Side-chain edits to a minibinder against a bacterial nuclear transport factor 2 family protein

The binder covers a surface of its target, a bacterial nuclear transport factor 2 family protein, where a helix and neighbouring strands form an aromatic patch bordered by glutamates. All structures and binding effects described here are computed and would need confirming by experiment.

Target sequence: MTTTVSISERLEQLKDYINNGRILEAMEEFYADDVVMQENSESPTKGLAANVEREKQFLSIVKQWNWTKWHGTAVNDGVNLSFVEYSFEFVNTEGETVVYEQAAVQRWRDGKIVSERFYHG

Starting binder, 67 residues: SNDALRFFRLLRKVFLGSDDGDYDLDDIRREMARMSPKQREKFERQLRKLYEKASPKVRERIRRLLQ

Computed backbone of the complex, before any changes:
């Protein structure tokens, strides 16, 4: 028996954090301490602390966040998975604009993400 | 610019904190070898800026790329 909100509701809350630039706060609220995160087929990064450090490194090259566009979301409660396709635009610390597109798949446990894999070119 | 997206993709690989990072560094090295001299100088400048505030793990990865 679970008393937690649905995956769909948690994911929409996560999107709100991201839309408001609360990236590190989102990691603390929505990601498990033992989360595993992976880019494509590359070696995964294990643990929330290590992944927070990765995110801080990414954020260090962002001068200005322009937008995030959410193209699609799907949730399969039966297997605790969610799927998101989205894009974002930012100005880097060199003053150049980057537009990036990716999909992400999350596995959830007790209202928190325990694994996330990003798919991109 | 094309450089900005290409460099961003490579910087994401630099940020990977995997213990198996030697394989990831080889991919980055191959891309750096394909850059023009001007592109490579620009990318290396960005790596040096990043190094100043990077975590110990990312600093080591950058050091190995700049050797």

Binder helix 1 lies across the patch, and helix 3 meets target I61, E94 and E96. Each candidate is made from the running best, initially the starting binder, and its edits are dropped unless stated otherwise. Edited residues always belong to the binder.

1. R12K+L16S+R29K. In helix 1, R12 forms a salt bridge with target E39 and hydrogen bonds with Y100 and Q102, while L16 touches target E39, E42 and R54. R29, in helix 2, has no lasting partner. Predicted affinity is higher than for the running best, and all three edits carry forward. K12 keeps the salt bridge and hydrogen-bonds to target Y100 and H120. S16 makes little contact, but binder G17 and S18 now reach target T45 and S43, so the smaller side chain may let the loop approach.

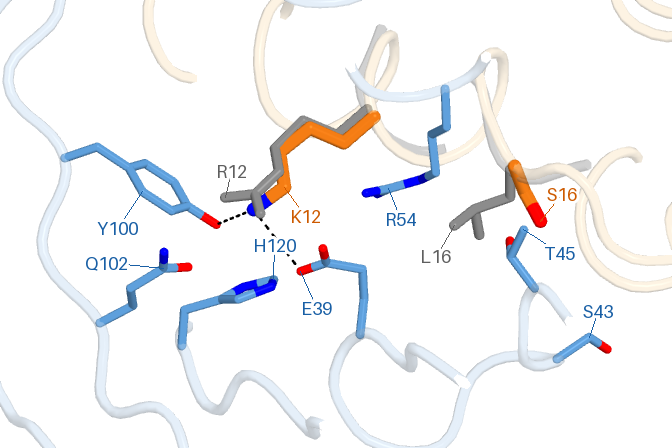
R12K+L16S, with old side chains in gray, new ones in orange and target residues, including E39, R54 and Y100, in blue. In every panel, a dashed line is a polar contact in that particular model; the text follows the consensus of the predictions, so the two can differ.

2. F8Y+K12F. F8, in helix 1, sits among target F58, I61, F88, F90, V98 and Y100, and K12 pairs with target E39. The computed call is far worse. No reliable binding arrangement emerges, so new contacts are unknown. Burying a hydroxyl in a nonpolar pocket and removing a charge pair are both plausible costs.

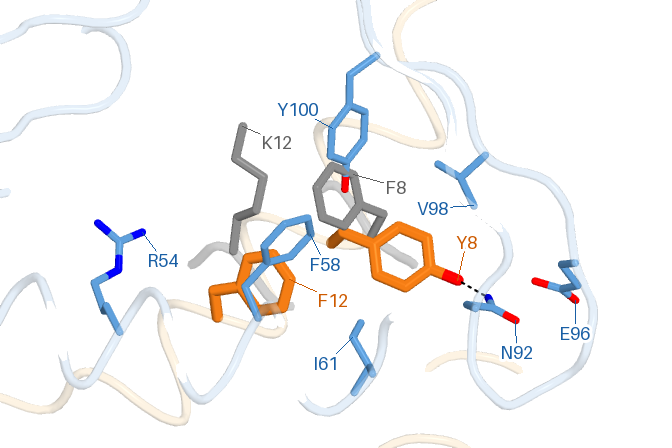
F8Y+K12F, shown with target F58, I61, V98 and Y100.

3. G17W+K42R+A54Y. Loop residue G17 makes a backbone hydrogen bond to target T45, K42 in helix 3 pairs with target E96, and loop residue A54 grazes target Q57. Relative to the running best, modelled binding deteriorates sharply. W17 and R42 preserve their interactions, and Y54 rests on target Q57 and hydrogen-bonds to S60. These contacts do not explain the loss.

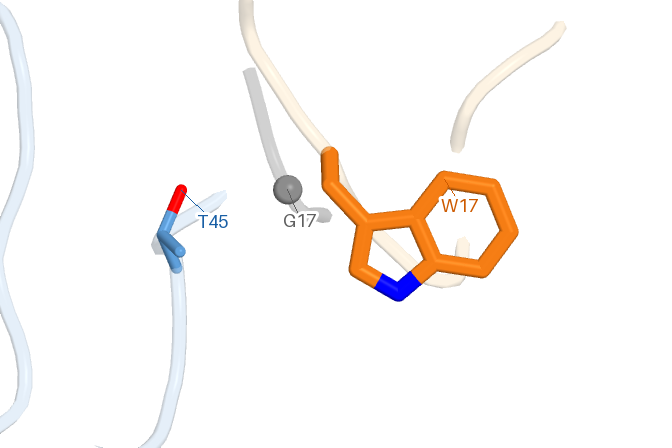
G17W beside target T45.

4. A4P+F8I+L50E. A4 in helix 1 touches target E96, F8 fills the aromatic pocket, and L50 in helix 3 leans on target I61. This variant's predicted affinity is much lower than that of the running best. The binder shifts: I8 misses target F88 and Y100, E50 moves to target Q57, and P4 stays against target E96. An underfilled pocket, a proline-strained helix or the new charge could each contribute.

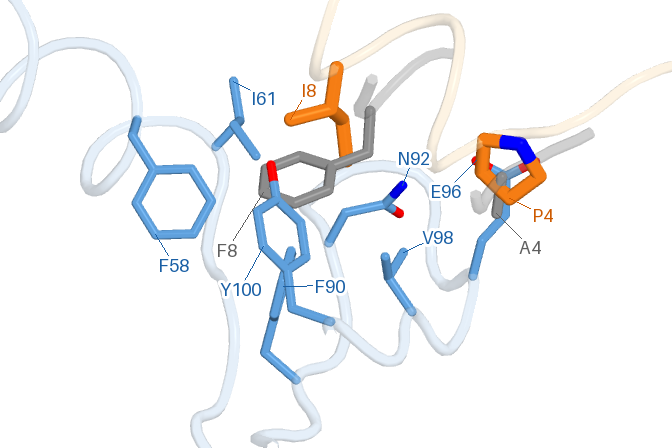
A4P+F8I with target F58, F90, E96 and Y100.

5. F8L+Q46F+L50K. F8 occupies the pocket, while Q46 and L50 in helix 3 touch target E94 and I61, respectively. The predicted call is worse. L8 retains target F58, F90 and Y100 but loses I61, F88 and V98. F46 picks up target I61, and K50 hydrogen-bonds to target Q57 and S60. These additions may be too little to offset a smaller side chain in the pocket.

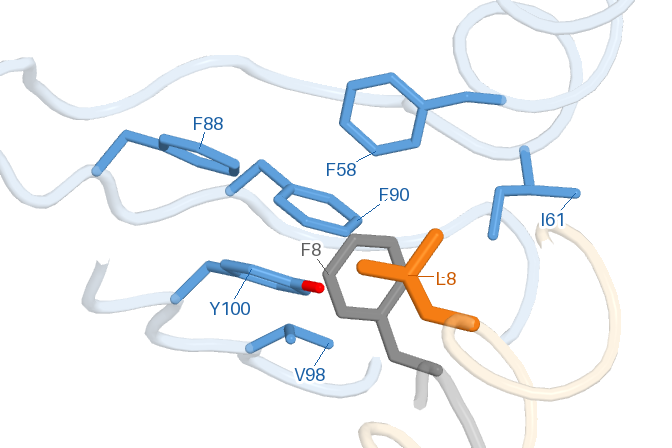
F8L among target F58, F88, F90, V98 and Y100.

6. R9Y+Q46K+V58I. R9 in helix 1 hydrogen-bonds to the backbone of target G121, Q46 lies against target E94, and V58 in helix 4 brushes target Q57. Expected binding falls far below the running best. Y9 contacts target Y100, H120 and G121, K46 forms salt bridges with target E94 and E96, and I58 meets target Q57. The contacts look favourable and leave the decline unexplained.

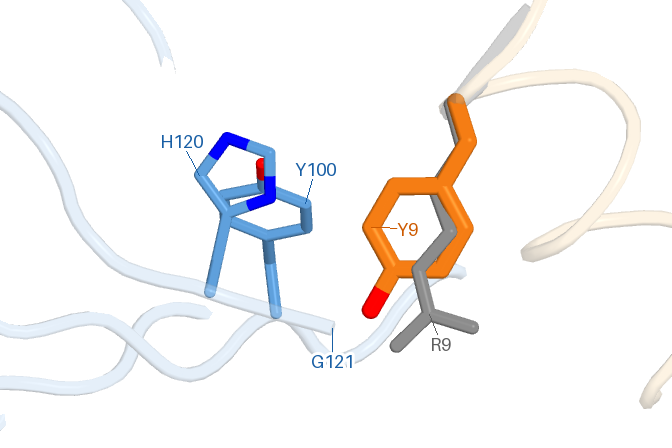
R9Y near target Y100, H120 and G121.

7. F15I+K42R+Q46L. F15 in helix 1 covers target Q57, F58 and I61, K42 pairs with target E96, and Q46 touches target E94. Computed affinity is higher than for the running best, and these edits carry forward. I15 nestles against target R54, Q57 and F58, R42 keeps the salt bridge, and L46 lies along target N92 and E94. Binder K49 gains target I61 and T93, although the loop contacts of binder G17 and S18 lapse. The aliphatic side chains may seat both helices more snugly, but no edit can be credited alone.

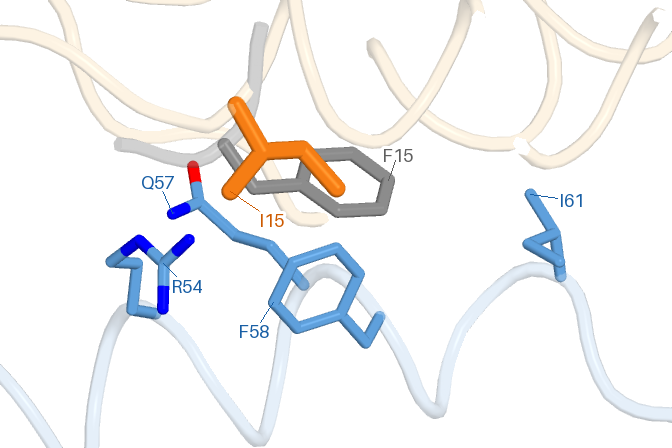
F15I against target R54, Q57, F58 and I61.

8. I15V+L46E+V58L. I15 contacts target R54, Q57 and F58, L46 contacts target N92 and E94, and V58 skims target Q57. The modelled call is far worse. The binder cannot be placed with confidence. E46 would put a negative charge beside target E94, and valine would shorten the reach of position 15, either of which might unsettle the interface.

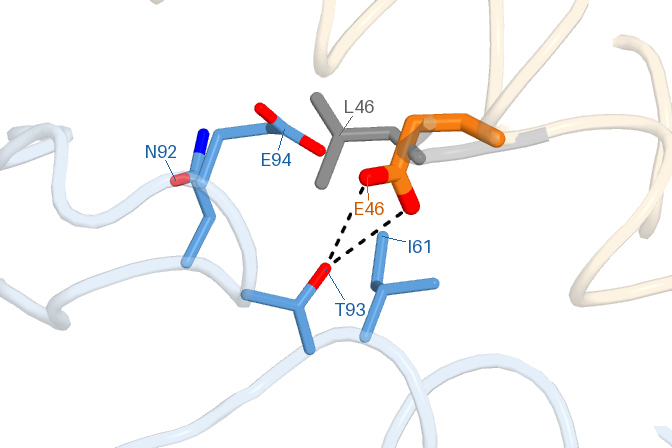
L46E, shown with target I61, N92, T93 and E94.

9. K38E+K49R. In helix 3, K38 has no persistent target contact, and K49 rests on target I61 and T93. Relative to the running best, predicted binding is essentially unchanged, and the edits are not kept. R49 touches the same pair, suggesting that either long, basic side chain can serve. Binder K12 loses contact with target F58 at no evident cost.

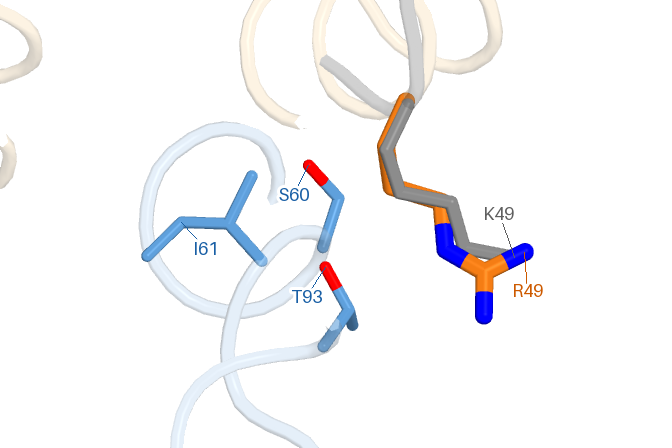
K49R beside target S60, I61 and T93.

10. A4K+R45Q+S55Q. A4 touches target E96, R45 in helix 3 forms a salt bridge with target E94, and loop residue S55 makes a backbone hydrogen bond to target Q57. The variant's expected affinity is far lower than that of the running best. K4 touches target E96 without pairing, Q45 loses the salt bridge, and Q55 bonds to target E53 instead. A looser hold on both edges of the patch is a possible cause.

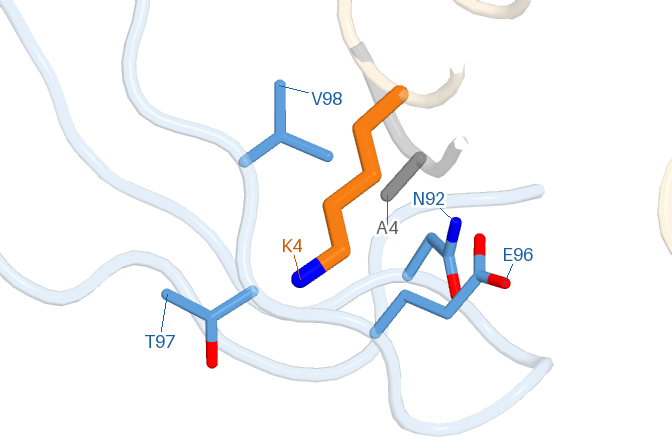
A4K near target N92, E96, T97 and V98.

11. K12H+G17T. K12 pairs with target E39 and also contacts F58, Y100 and H120, whereas G17 now lacks a steady partner. The computed call is worse. H12 touches target E39 and hydrogen-bonds to R54 but makes no salt bridge, and T17 gains nothing. Histidine, shorter and mostly neutral, is probably a poor substitute for lysine here.

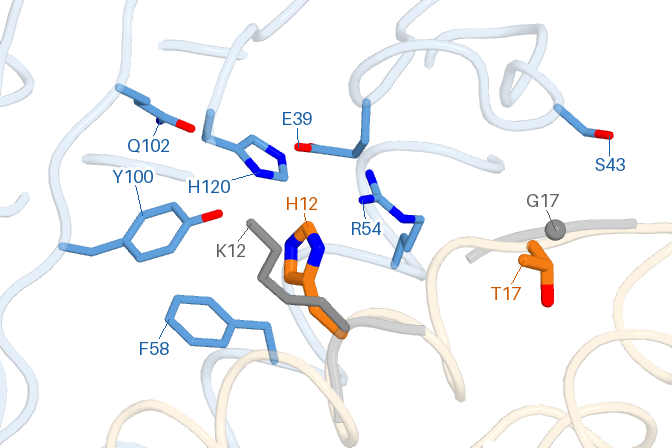
K12H+G17T with target E39, S43, R54 and Y100.

12. F8M+K12V. F8 contacts target F88, F90, V98 and Y100, and K12 bridges to target E39. Modelled binding deteriorates relative to the running best. M8 keeps those pocket partners and adds target F58, while V12 merely touches target E39. The missing charge pair is a likely cost, though the loss of the ring may also matter.

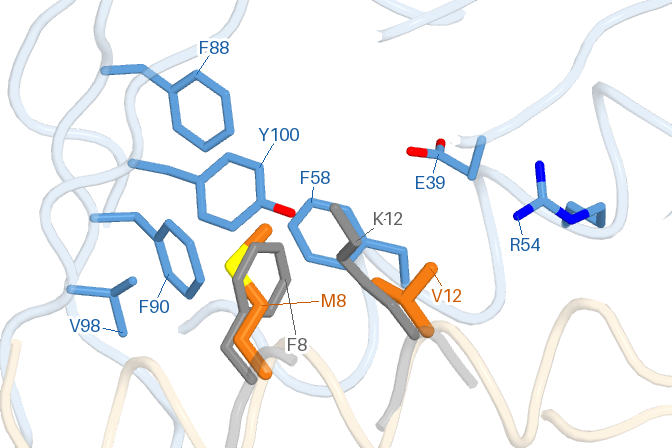
F8M+K12V among target E39, F58, F88, F90 and Y100.

13. F7K+R42F+V58I. F7 in helix 1 grazes target E96, R42 pairs with that glutamate, and V58 lightly touches target Q57. Predicted affinity is much lower than for the running best. K7 takes over the salt bridge, F42 and I58 make only glancing contact, and binder S55 loses its bond to target Q57. A bridge from helix 1 may not replace one that holds helix 3.

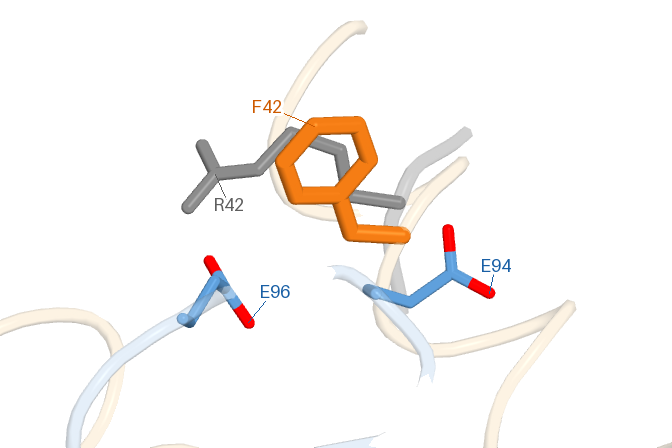
R42F beside target E94 and E96.

14. I15Y+K49E+V58A. I15 lies on target R54, Q57 and F58, K49 lies on target I61 and T93, and V58 just reaches target Q57. The predicted call is far worse. Y15 and A58 keep the same partners, but E49 leaves target I61, and binder S55 loses its bond to target Q57. A negative charge near target E94 or the bulk of tyrosine could be responsible.

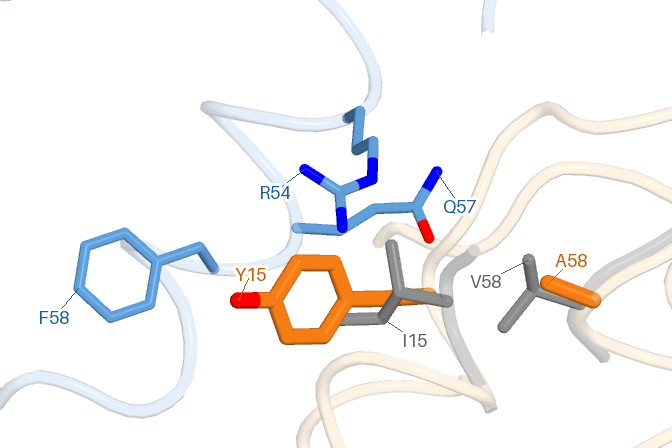
I15Y+V58A with target R54, Q57 and F58.

15. G21E+D24L. Both residues sit in helix 2, with no sustained target contact. Relative to the running best, computed binding improves, and both edits carry forward. Neither new side chain engages the target, yet binder S18 and D19 gain backbone hydrogen bonds to target E42 and S43. Binder K12 loses its hydrogen bonds to target Y100 and H120, and binder K13 loses its salt bridge with target E42. The benefit appears indirect, perhaps arising from a repositioned loop before helix 2.

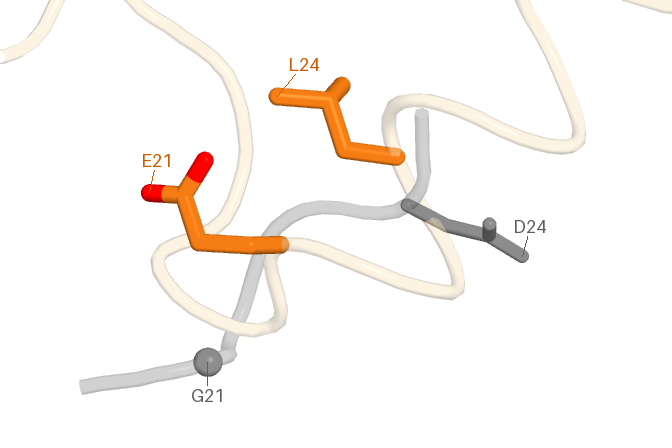
G21E+D24L, with the old binder laid onto the new pose and no target residue close enough to draw.

16. I15L+D19R+R42K. I15 contacts target R54, Q57 and F58, loop residue D19 bonds to target S43, and R42 pairs with target E96. This variant's modelled affinity is lower than that of the running best. L15 and K42 retain their partners, but R19 leaves target S43 and lies near target K46, while binder S18 loses its bond to target E42. Repulsion between the positive charges may displace the loop.

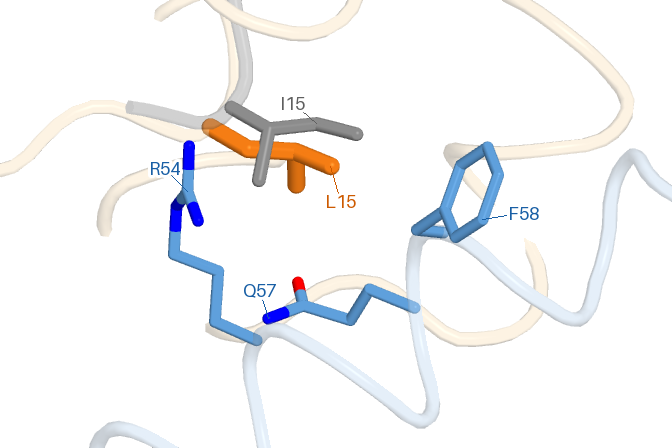
I15L against target R54, Q57 and F58.

The overall best is candidate 15, which carries R12K+F15I+L16S+G21E+D24L+R29K+K42R+Q46L. It is predicted to bind far better than the starting binder, through a confidently modelled interface.

Final sequence: SNDALRFFRLLKKVISGSDDEDYLLDDIKREMARMSPKQRERFERLLRKLYEKASPKVRERIRRLLQ

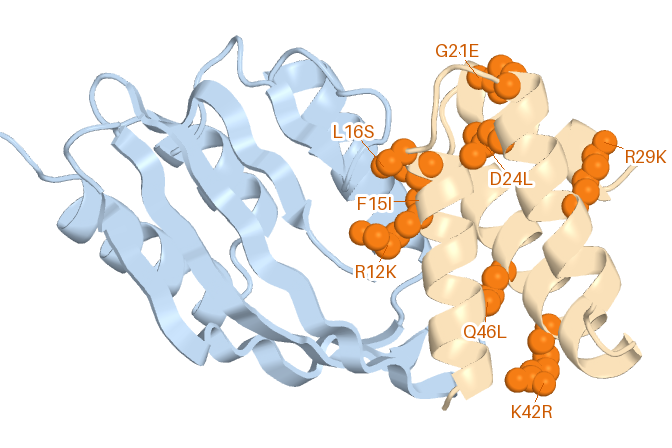
The final complex, with the target in pale blue, the binder in pale orange and side chains that differ from the start as orange spheres.

Because the edits came in groups, preferences at single positions remain inferences. On binder helix 1, the predictions favour phenylalanine at position 8 for the pocket of target F58, F88, F90, V98 and Y100, lysine at 12 opposite target E39, and isoleucine at 15 against the target helix. On helix 3, they favour positive charges at 42 and 45 for target E96 and E94, leucine at 46, and lysine or arginine at 49 across target I61 and T93. Backbone hydrogen bonds from binder S18, D19 and S55 secure the rim. The predictions disfavour replacing the pocket phenylalanine, removing the charges at 12, 42 or 45, and placing acids at 46 or 49 or a positive charge at 19.